Mutating a nanobody against a RelE/StbE family toxin

The target, a type II toxin-antitoxin mRNA interferase toxin of the RelE/StbE family from the Parcubacteria group: MVRPIRRVDTSARFEKEFRRLAKHLQKLAEKKDAVFRADAFHPSLETHKLGGALKDDWAYSVNQQYRVHFYFADDHTVVYVSIGTHEIYK

The starting binder, a 118-residue nanobody: QVQLVESGGGLVQAGGSLRLSCVVSGSISDVLLMGWYRQAPGKQRELVAAIIVGDILFYVDSVKGRFTISKDNAKKTVYLQMNSLKPEDTADYFCNLLGDGGPFTDVWGQGTQVTVSS

This is the structural model for those sequences.
């Protein structure tokens, strides 16, 4: 039921995109990351699997516009690939 | 640089109780996540309980109703009250903080051993 995340690794792309966010979005993303680490599938995150070319990857919502794109390296380890609007999938 | 020091582990008989403490060198009022993890020999470290910003509490199912996580901001301390202990609770218990070491960076303590004898 609860799926805690033991380790998060961030990609260079994710870090660059995070630093470009407005300060209030950075704070919100950090809060969502904390929720995600306690339970990757917490309902407030709307965590979902991506389709098409990204079928092994996932996303969760920071807010209505911004999402984190990630994949599981193992059951409790993830890599954050990108953060931004829904366009990050393209 | 934030440091975490766990204490309160030890040997206890099944059905007994222990209270773990994690003393933090910095303020914990702005920390995004404070958690207790455990690692049994030959197993991977797993979440036991966490306090998330906004005082949201999480517990793994195997400890619900038996363990209670809490904090004292004035003492810069996070606690884990462990009641009705079982041999399967035997592990090293680690304190973890998120949000004080930089974006997306957590900090771990060195751990405190809990051994529950049958």
């Amino acid at each position: 039921m609860v799926r805690p995340i033991r380790r998060v690794d961030t990609s260079a792309r994710f870090e660059k995109e995070f630093r470009r966010l407005a300060k209030h979005l950075q704070k919100l993303a950090e809060k969502k990351d904390a929720v995600f680490r306690a339970d990757a599938f917490h309902p407030s995150l709307e965590t979902h699997k991506l389709g098409g070319a990204l079928k092994d990857d996932w996303a969760y919502s920071v807010n209505q516009q911004y999402r984190v794109h990630f994949y599981f390296a193992d059951d409790h380890t993830v890599v954050y690939v990108s953060i931004g609007t829904h366009e990050i999938y393209k | 640089q934030v440091q975490l020091v766990e204490s309160g582990g030890g040997l206890v008989q099944a059905g007994g109780s222990l209270r773990l403490s994690c003393v933090v060198s910095g303020s914990i009022s702005d920390v995004l996540l404070m958690g207790w993890y455990r690692q049994a020999p030959g197993k991977q470290r797993e979440l036991v309980a966490a306090i998330i910003v906004g005082d949201i509490l999480f517990y793994v199912d195997s400890v619900k109703g038996r363990f209670t996580i809490s904090k004292d901001n004035a003492k810069k301390t996070v606690y884990l009250q462990m009641n009705s202990l079982k041999p399967e609770d035997t592990a090293d218990y680690f304190c973890n903080l998120l949000g004080d070491g930089g974006p997306f960076t957590d900090v771990w303590g060195q751990g405190t051993q809990v051994t529950v004898s049958s």

The site centered on the target helix running through E30, K31, A34, V35, R37 and A38, where small nonpolar side chains sit among charged ones. All three binder CDR loops touched this helix, and the framework reached a target loop at P4 and R6. Numbering is sequential along each chain and follows no antibody scheme. Every structure and binding effect described here was computed, not measured.

Round 1 applied L33R+L98E to the starting design. Binder L33 in CDR1 lay against target A34, and L98 in CDR3 against A34 and R37. The variant ranked far worse and could not be placed reliably on the target. Putting charges against nonpolar A34 was probably costly, even with R37 nearby to pair with a glutamate.

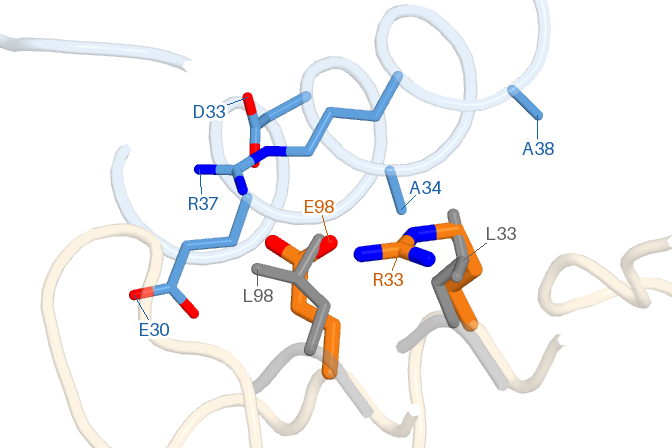
L33R+L98E near target A34, R37 and A38, with old side chains in gray, new ones in orange and target residues in blue. Each close-up shows one of several predicted models, with close polar atoms joined by dashes; the discussion ignores those that don't recur across predictions.

Round 2 tried L32D+I52Y. Binder L32 touched target E30, while I52 in CDR2 covered A34, V35 and A38. The pair was predicted to be very harmful, and no dependable complex emerged. Aspartate may have repelled E30, or tyrosine may have crowded the helix.

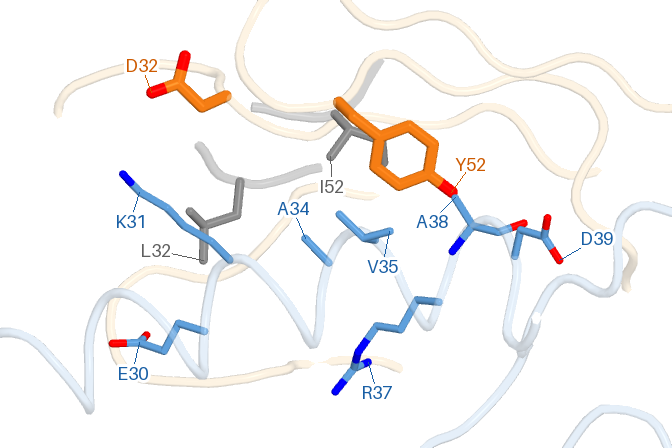
L32D+I52Y laid onto the earlier pose, near target E30, A34, V35 and A38.

Round 3 made L33F+G101S. Binder L33 touched target A34, and G101 had no lasting contact. This variant ranked better and became the running best. F33 spread across target A34, R37 and A38, while S101 still had no steady partner. Elsewhere, binder Q44 lost its hydrogen bond to target R6, and binder F58 left target D39. Small alanines plausibly leave room for a flat ring, although the serine's share cannot be separated.

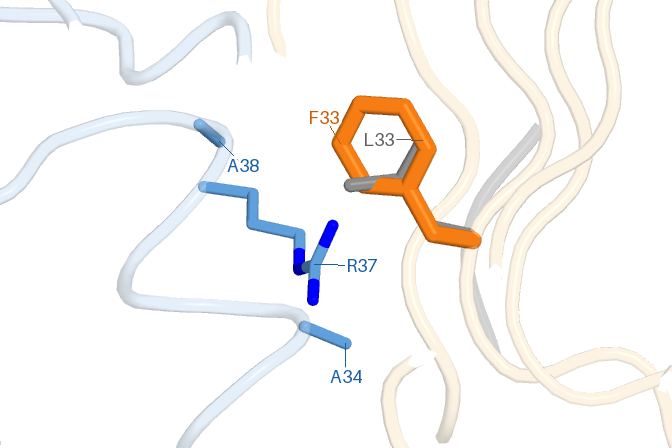
L33F beside target A34, R37 and A38.

Round 4 introduced L32M+F104W. Binder L32 rested on target E30. In CDR3, F104 sat among target T10, F14, F18, E30, D33 and Y80, with a backbone hydrogen bond to R37. The result was a poorer predicted binder than the running best. It adopted a different pose, with M32 on target L28 and W104 lacking any steady contact. The larger indole may not have fitted the phenylalanine's pocket.

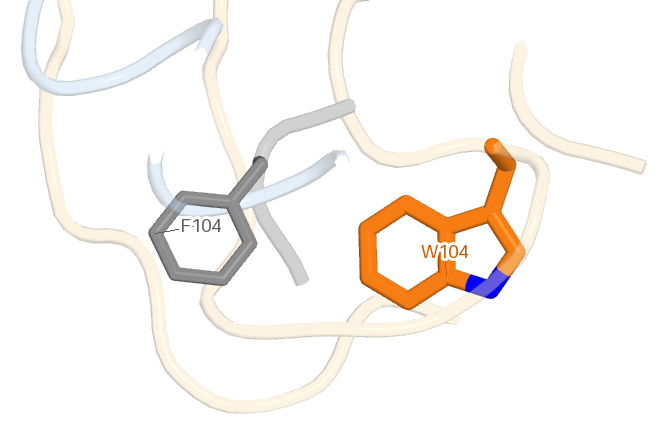
F104W, with the old binder laid onto the new pose and no target residue near enough to draw.

Round 5 tested L32W+V53L, at binder positions that touched target E30 and K31, respectively. The combination was predicted to be beneficial and was carried forward. W32 now reached both E30 and K31, and L53 both K31 and V35. Binder Q44 regained its hydrogen bond to target R6, and binder P103 met target E30. The larger side chains probably covered more of the helix, including the nonpolar stems of its glutamate and lysine.

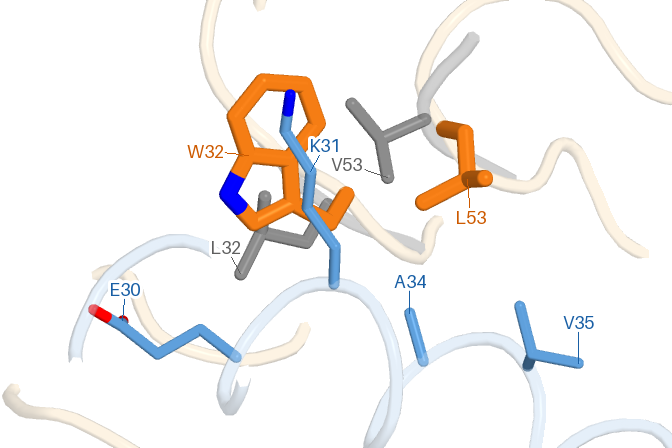
L32W+V53L beside target E30, K31, A34 and V35.

In round 6, F33R+F104D replaced the binder ring lying over target A34, R37 and A38 and the ring in the pocket by target F14, F18 and Y80. The change was expected to reduce affinity sharply, and it left no trustworthy pose. Both sites probably offered too little to repay stripping water from a charged group.

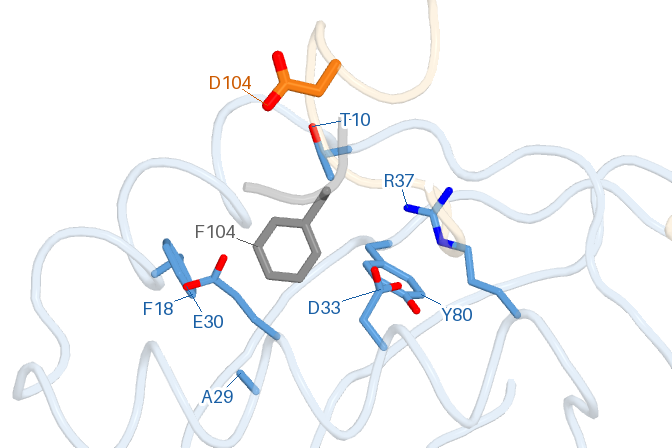
F104D laid onto the earlier pose, among target F18, E30, D33, R37 and Y80.

Round 7 made W32K+L98W. Binder W32 had covered target E30 and K31, and L98 had touched A34 and R37. The variant ranked far below the running best, with its placement uncertain. Lysine could in principle pair with E30, but would give up a broad ring and approach the like-charged K31. Tryptophan may also have been too bulky at 98.

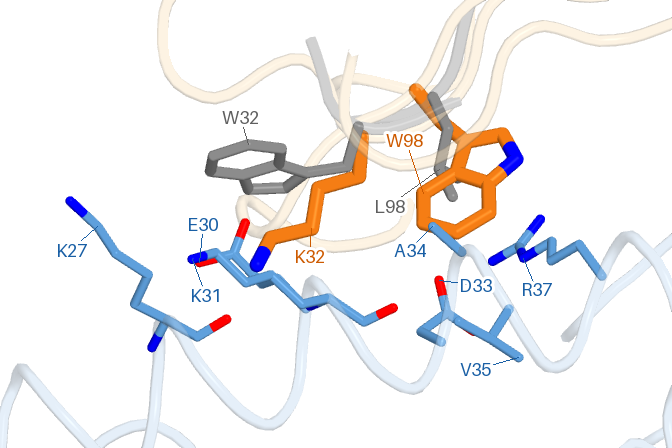
W32K+L98W laid onto the earlier pose, near target E30, K31, A34 and R37.

Round 8 combined L98E+F104L, changing the binder leucine beside target A34 and R37 along with the pocket phenylalanine. This was predicted to be strongly deleterious, and no binding arrangement was convincing. Leucine may have underfilled the pocket. Glutamate at 98 had now appeared in two poor variants, though never alone.

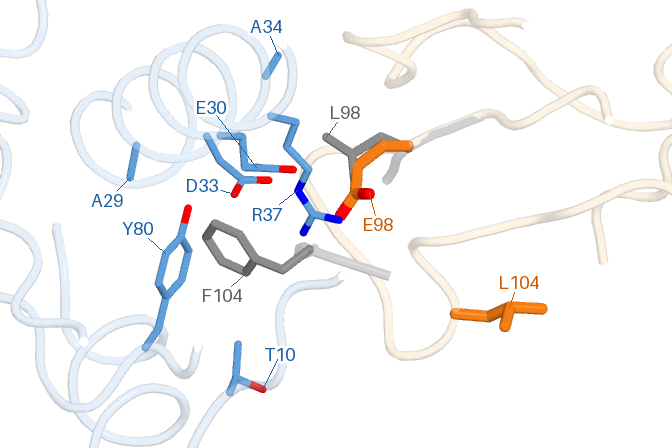
L98E+F104L laid onto the earlier pose, near target D33, A34, R37 and Y80.

Round 9 tried F33L+L53N+F58T. Binder F33 lay over target A34, R37 and A38, L53 touched K31 and V35, and F58 at this stage touched V2. The triple mutant was a much poorer predicted binder, with no reliable contacts to inspect. Each mutation removed nonpolar surface, so the losses may have added up.

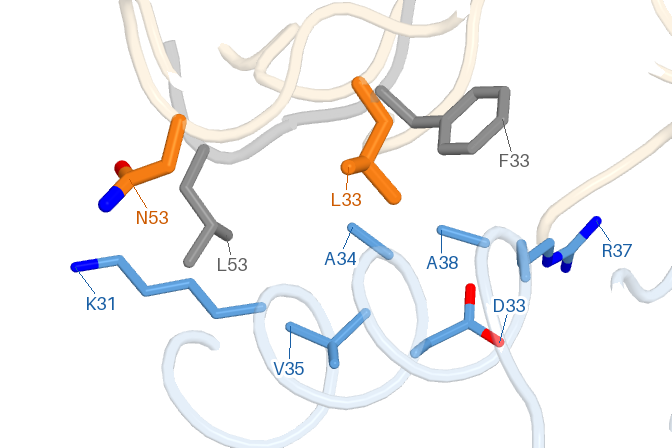
F33L+L53N laid onto the earlier pose, near target K31, A34, V35 and A38.

Round 10 introduced L98I+F104Y, again at the binder's contact with target A34 and R37 and in the pocket by target Y80. It ranked far worse, and the complex was left undefined. Isoleucine only moves a branch toward the backbone, and tyrosine only adds a hydroxyl, which suggests that at least one of these positions demanded a close fit.

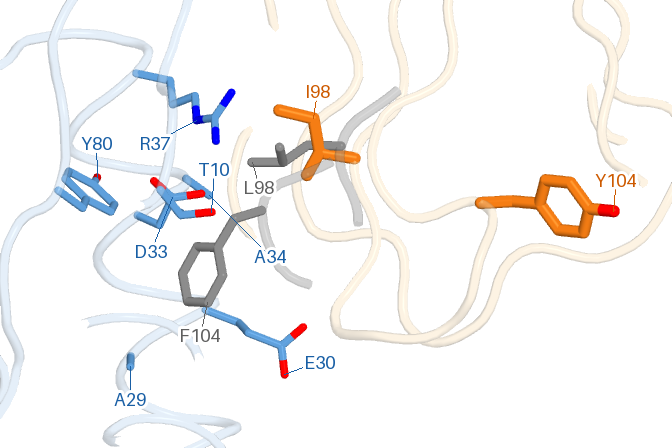
L98I+F104Y laid onto the earlier pose, near target T10, A34, R37 and Y80.

Round 11 made W32S+F33H in CDR1, where the two binder rings together spanned target E30, K31, A34, R37 and A38. A large loss of affinity was predicted, and the nanobody found no clear position. Serine is much smaller than tryptophan and histidine more polar than phenylalanine, so the helix probably lost much of its nonpolar cover.

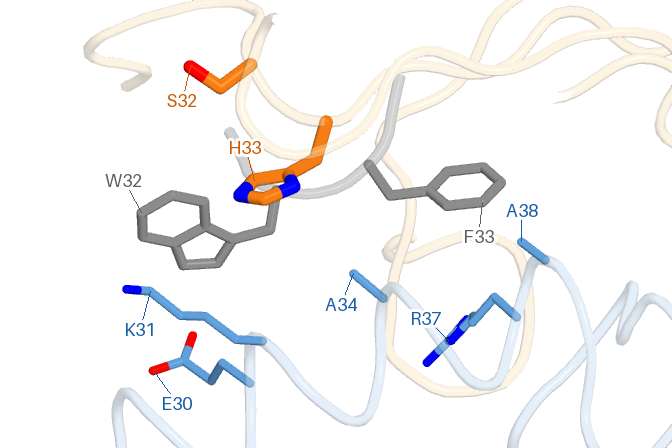
W32S+F33H laid onto the earlier pose, near target E30, K31, A34, R37 and A38.

Round 12 tested I52V+G102F+T105R. Binder I52 touched target A34, V35 and A38, whereas G102 and T105 had no steady partners. The set was predicted to be helpful, and all three mutations entered the running best. V52 kept A34 and V35 but lost A38, and neither F102 nor R105 made a lasting contact. Elsewhere, binder D30 gained a salt bridge to target K27, W32 gained a hydrogen bond to target E30, and F58 left target V2 and gained H42. The smaller valine or an altered CDR3 may have let the binder settle differently, but the mutated residues' own contacts did not explain the gain.

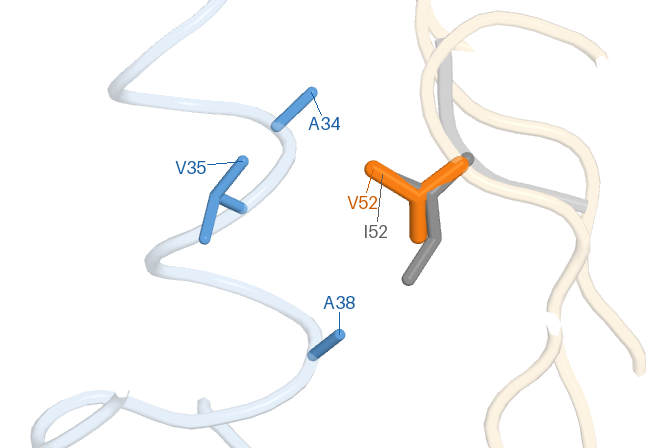
I52V beside target A34, V35 and A38.

Round 13 made D30S+W32F+L53F. Binder D30 paired with target K27, and L53 touched target K31. Binder W32 lay along target K27, E30 and K31 while hydrogen bonding to E30. The variant ranked far worse and gave no credible pose. Serine cannot form the salt bridge and phenylalanine lacks tryptophan's ring NH, so lost polar contacts were a plausible cause, as was crowding at 53.

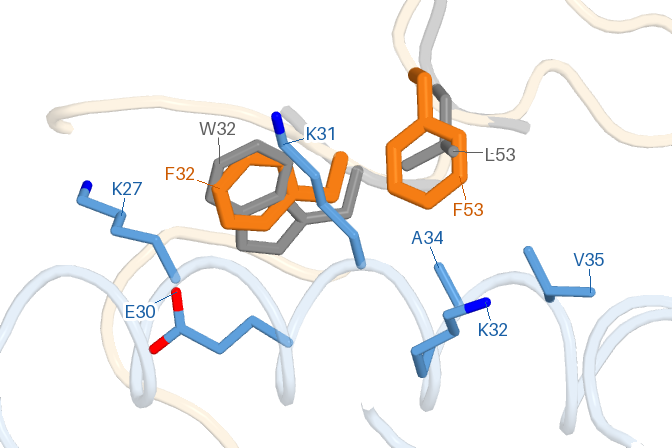
W32F+L53F near target K27, E30, K31 and V35.

Round 14 tried F58V+D106E. Binder F58 leaned on target A38 and H42, and D106 formed a salt bridge with target R37. The pair was predicted to be very harmful. V58 touched target V2 and A38 but not H42, while E106 kept the salt bridge. Losing the ring against H42 may have mattered, or the longer acid may have held R37 in a less favorable geometry.

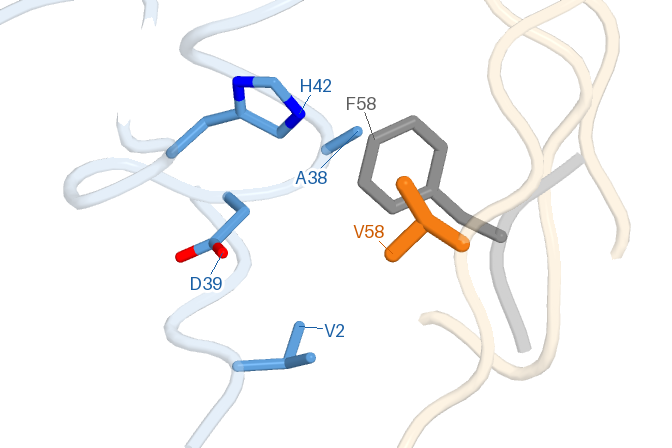
F58V near target V2, A38, D39 and H42.

Round 15 introduced W32I+F33L+L53A. Binder W32 covered target K27, E30 and K31, F33 covered A34, R37 and A38, and L53 touched K31. The mutations were expected to reduce affinity greatly, and no pose could be trusted. All three side chains stayed nonpolar but shrank, suggesting that hydrophobicity without reach was insufficient.

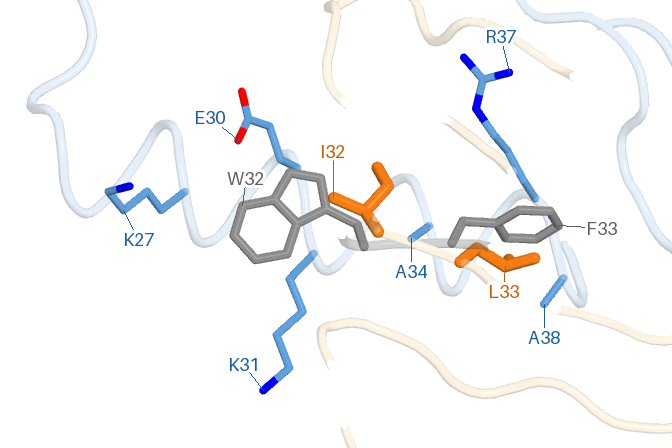
W32I+F33L near target K27, E30, K31, A34, R37 and A38.

Round 16 made W32L+F33I, replacing the same two binder rings along the target helix from K27 to A38. This was a far poorer predicted binder, again without a dependable placement. Because binder L53 was retained this time, the CDR1 changes were enough for the drop, probably through lost ring surface and the lost hydrogen bond to target E30.

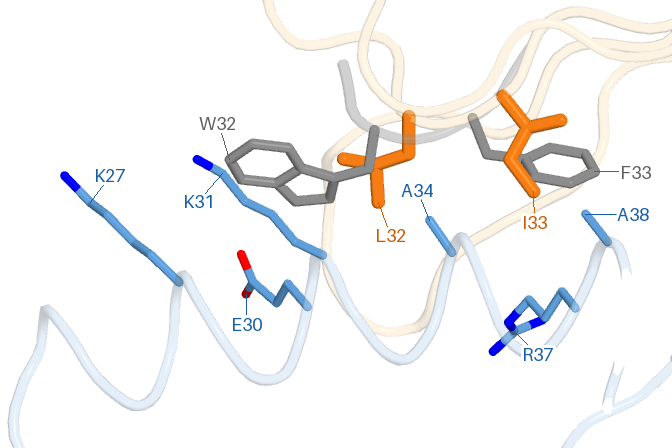
W32L+F33I near target K27, E30, K31, A34, R37 and A38.

The best design overall came from round 12. It carried L32W+L33F+I52V+V53L+G101S+G102F+T105R, ranked far better than the start, and had a confidently predicted interface.

Its sequence: QVQLVESGGGLVQAGGSLRLSCVVSGSISDVWFMGWYRQAPGKQRELVAAIVLGDILFYVDSVKGRFTISKDNAKKTVYLQMNSLKPEDTADYFCNLLGDSFPFRDVWGQGTQVTVSS

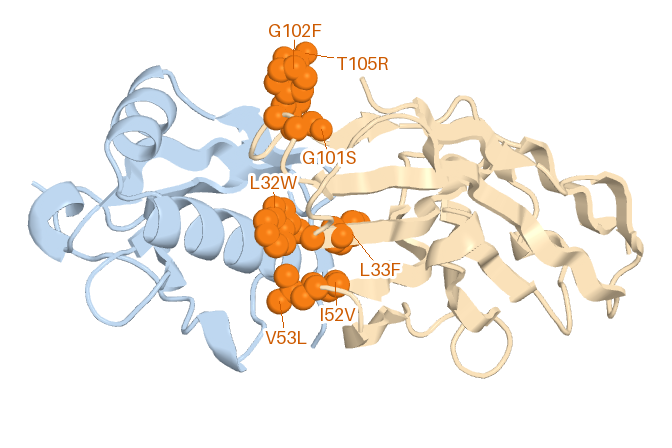
The whole final complex, with the target in pale blue, the binder in pale orange and side chains that differ from the start as orange spheres.

For this target, the predictions favored aromatic cover of the helix: tryptophan at binder position 32 over target K27, E30 and K31, and phenylalanine at 33 over A34, R37 and A38. They also favored keeping binder F104 in the pocket by target F14, F18 and Y80, and F58 against target A38 and H42. Aliphatic side chains filled in around these rings, with valine at 52 and leucines at 53 and 98. The favored polar contacts joined binder D30 to target K27, binder D106 to target R37, and binder Q44 and R45 to target R6, the last through a backbone hydrogen bond. Binder S101, F102 and R105 had no evident role at the interface.

Since mutations always came in groups, preferences at single positions remain inferences. With that limit, the predictions argued against charges at binder positions 32, 33, 98 and 104, against shrinking the rings at 32, 33 or 58, against large aromatics at 52 or 98, and against replacing F104, even with tyrosine or tryptophan.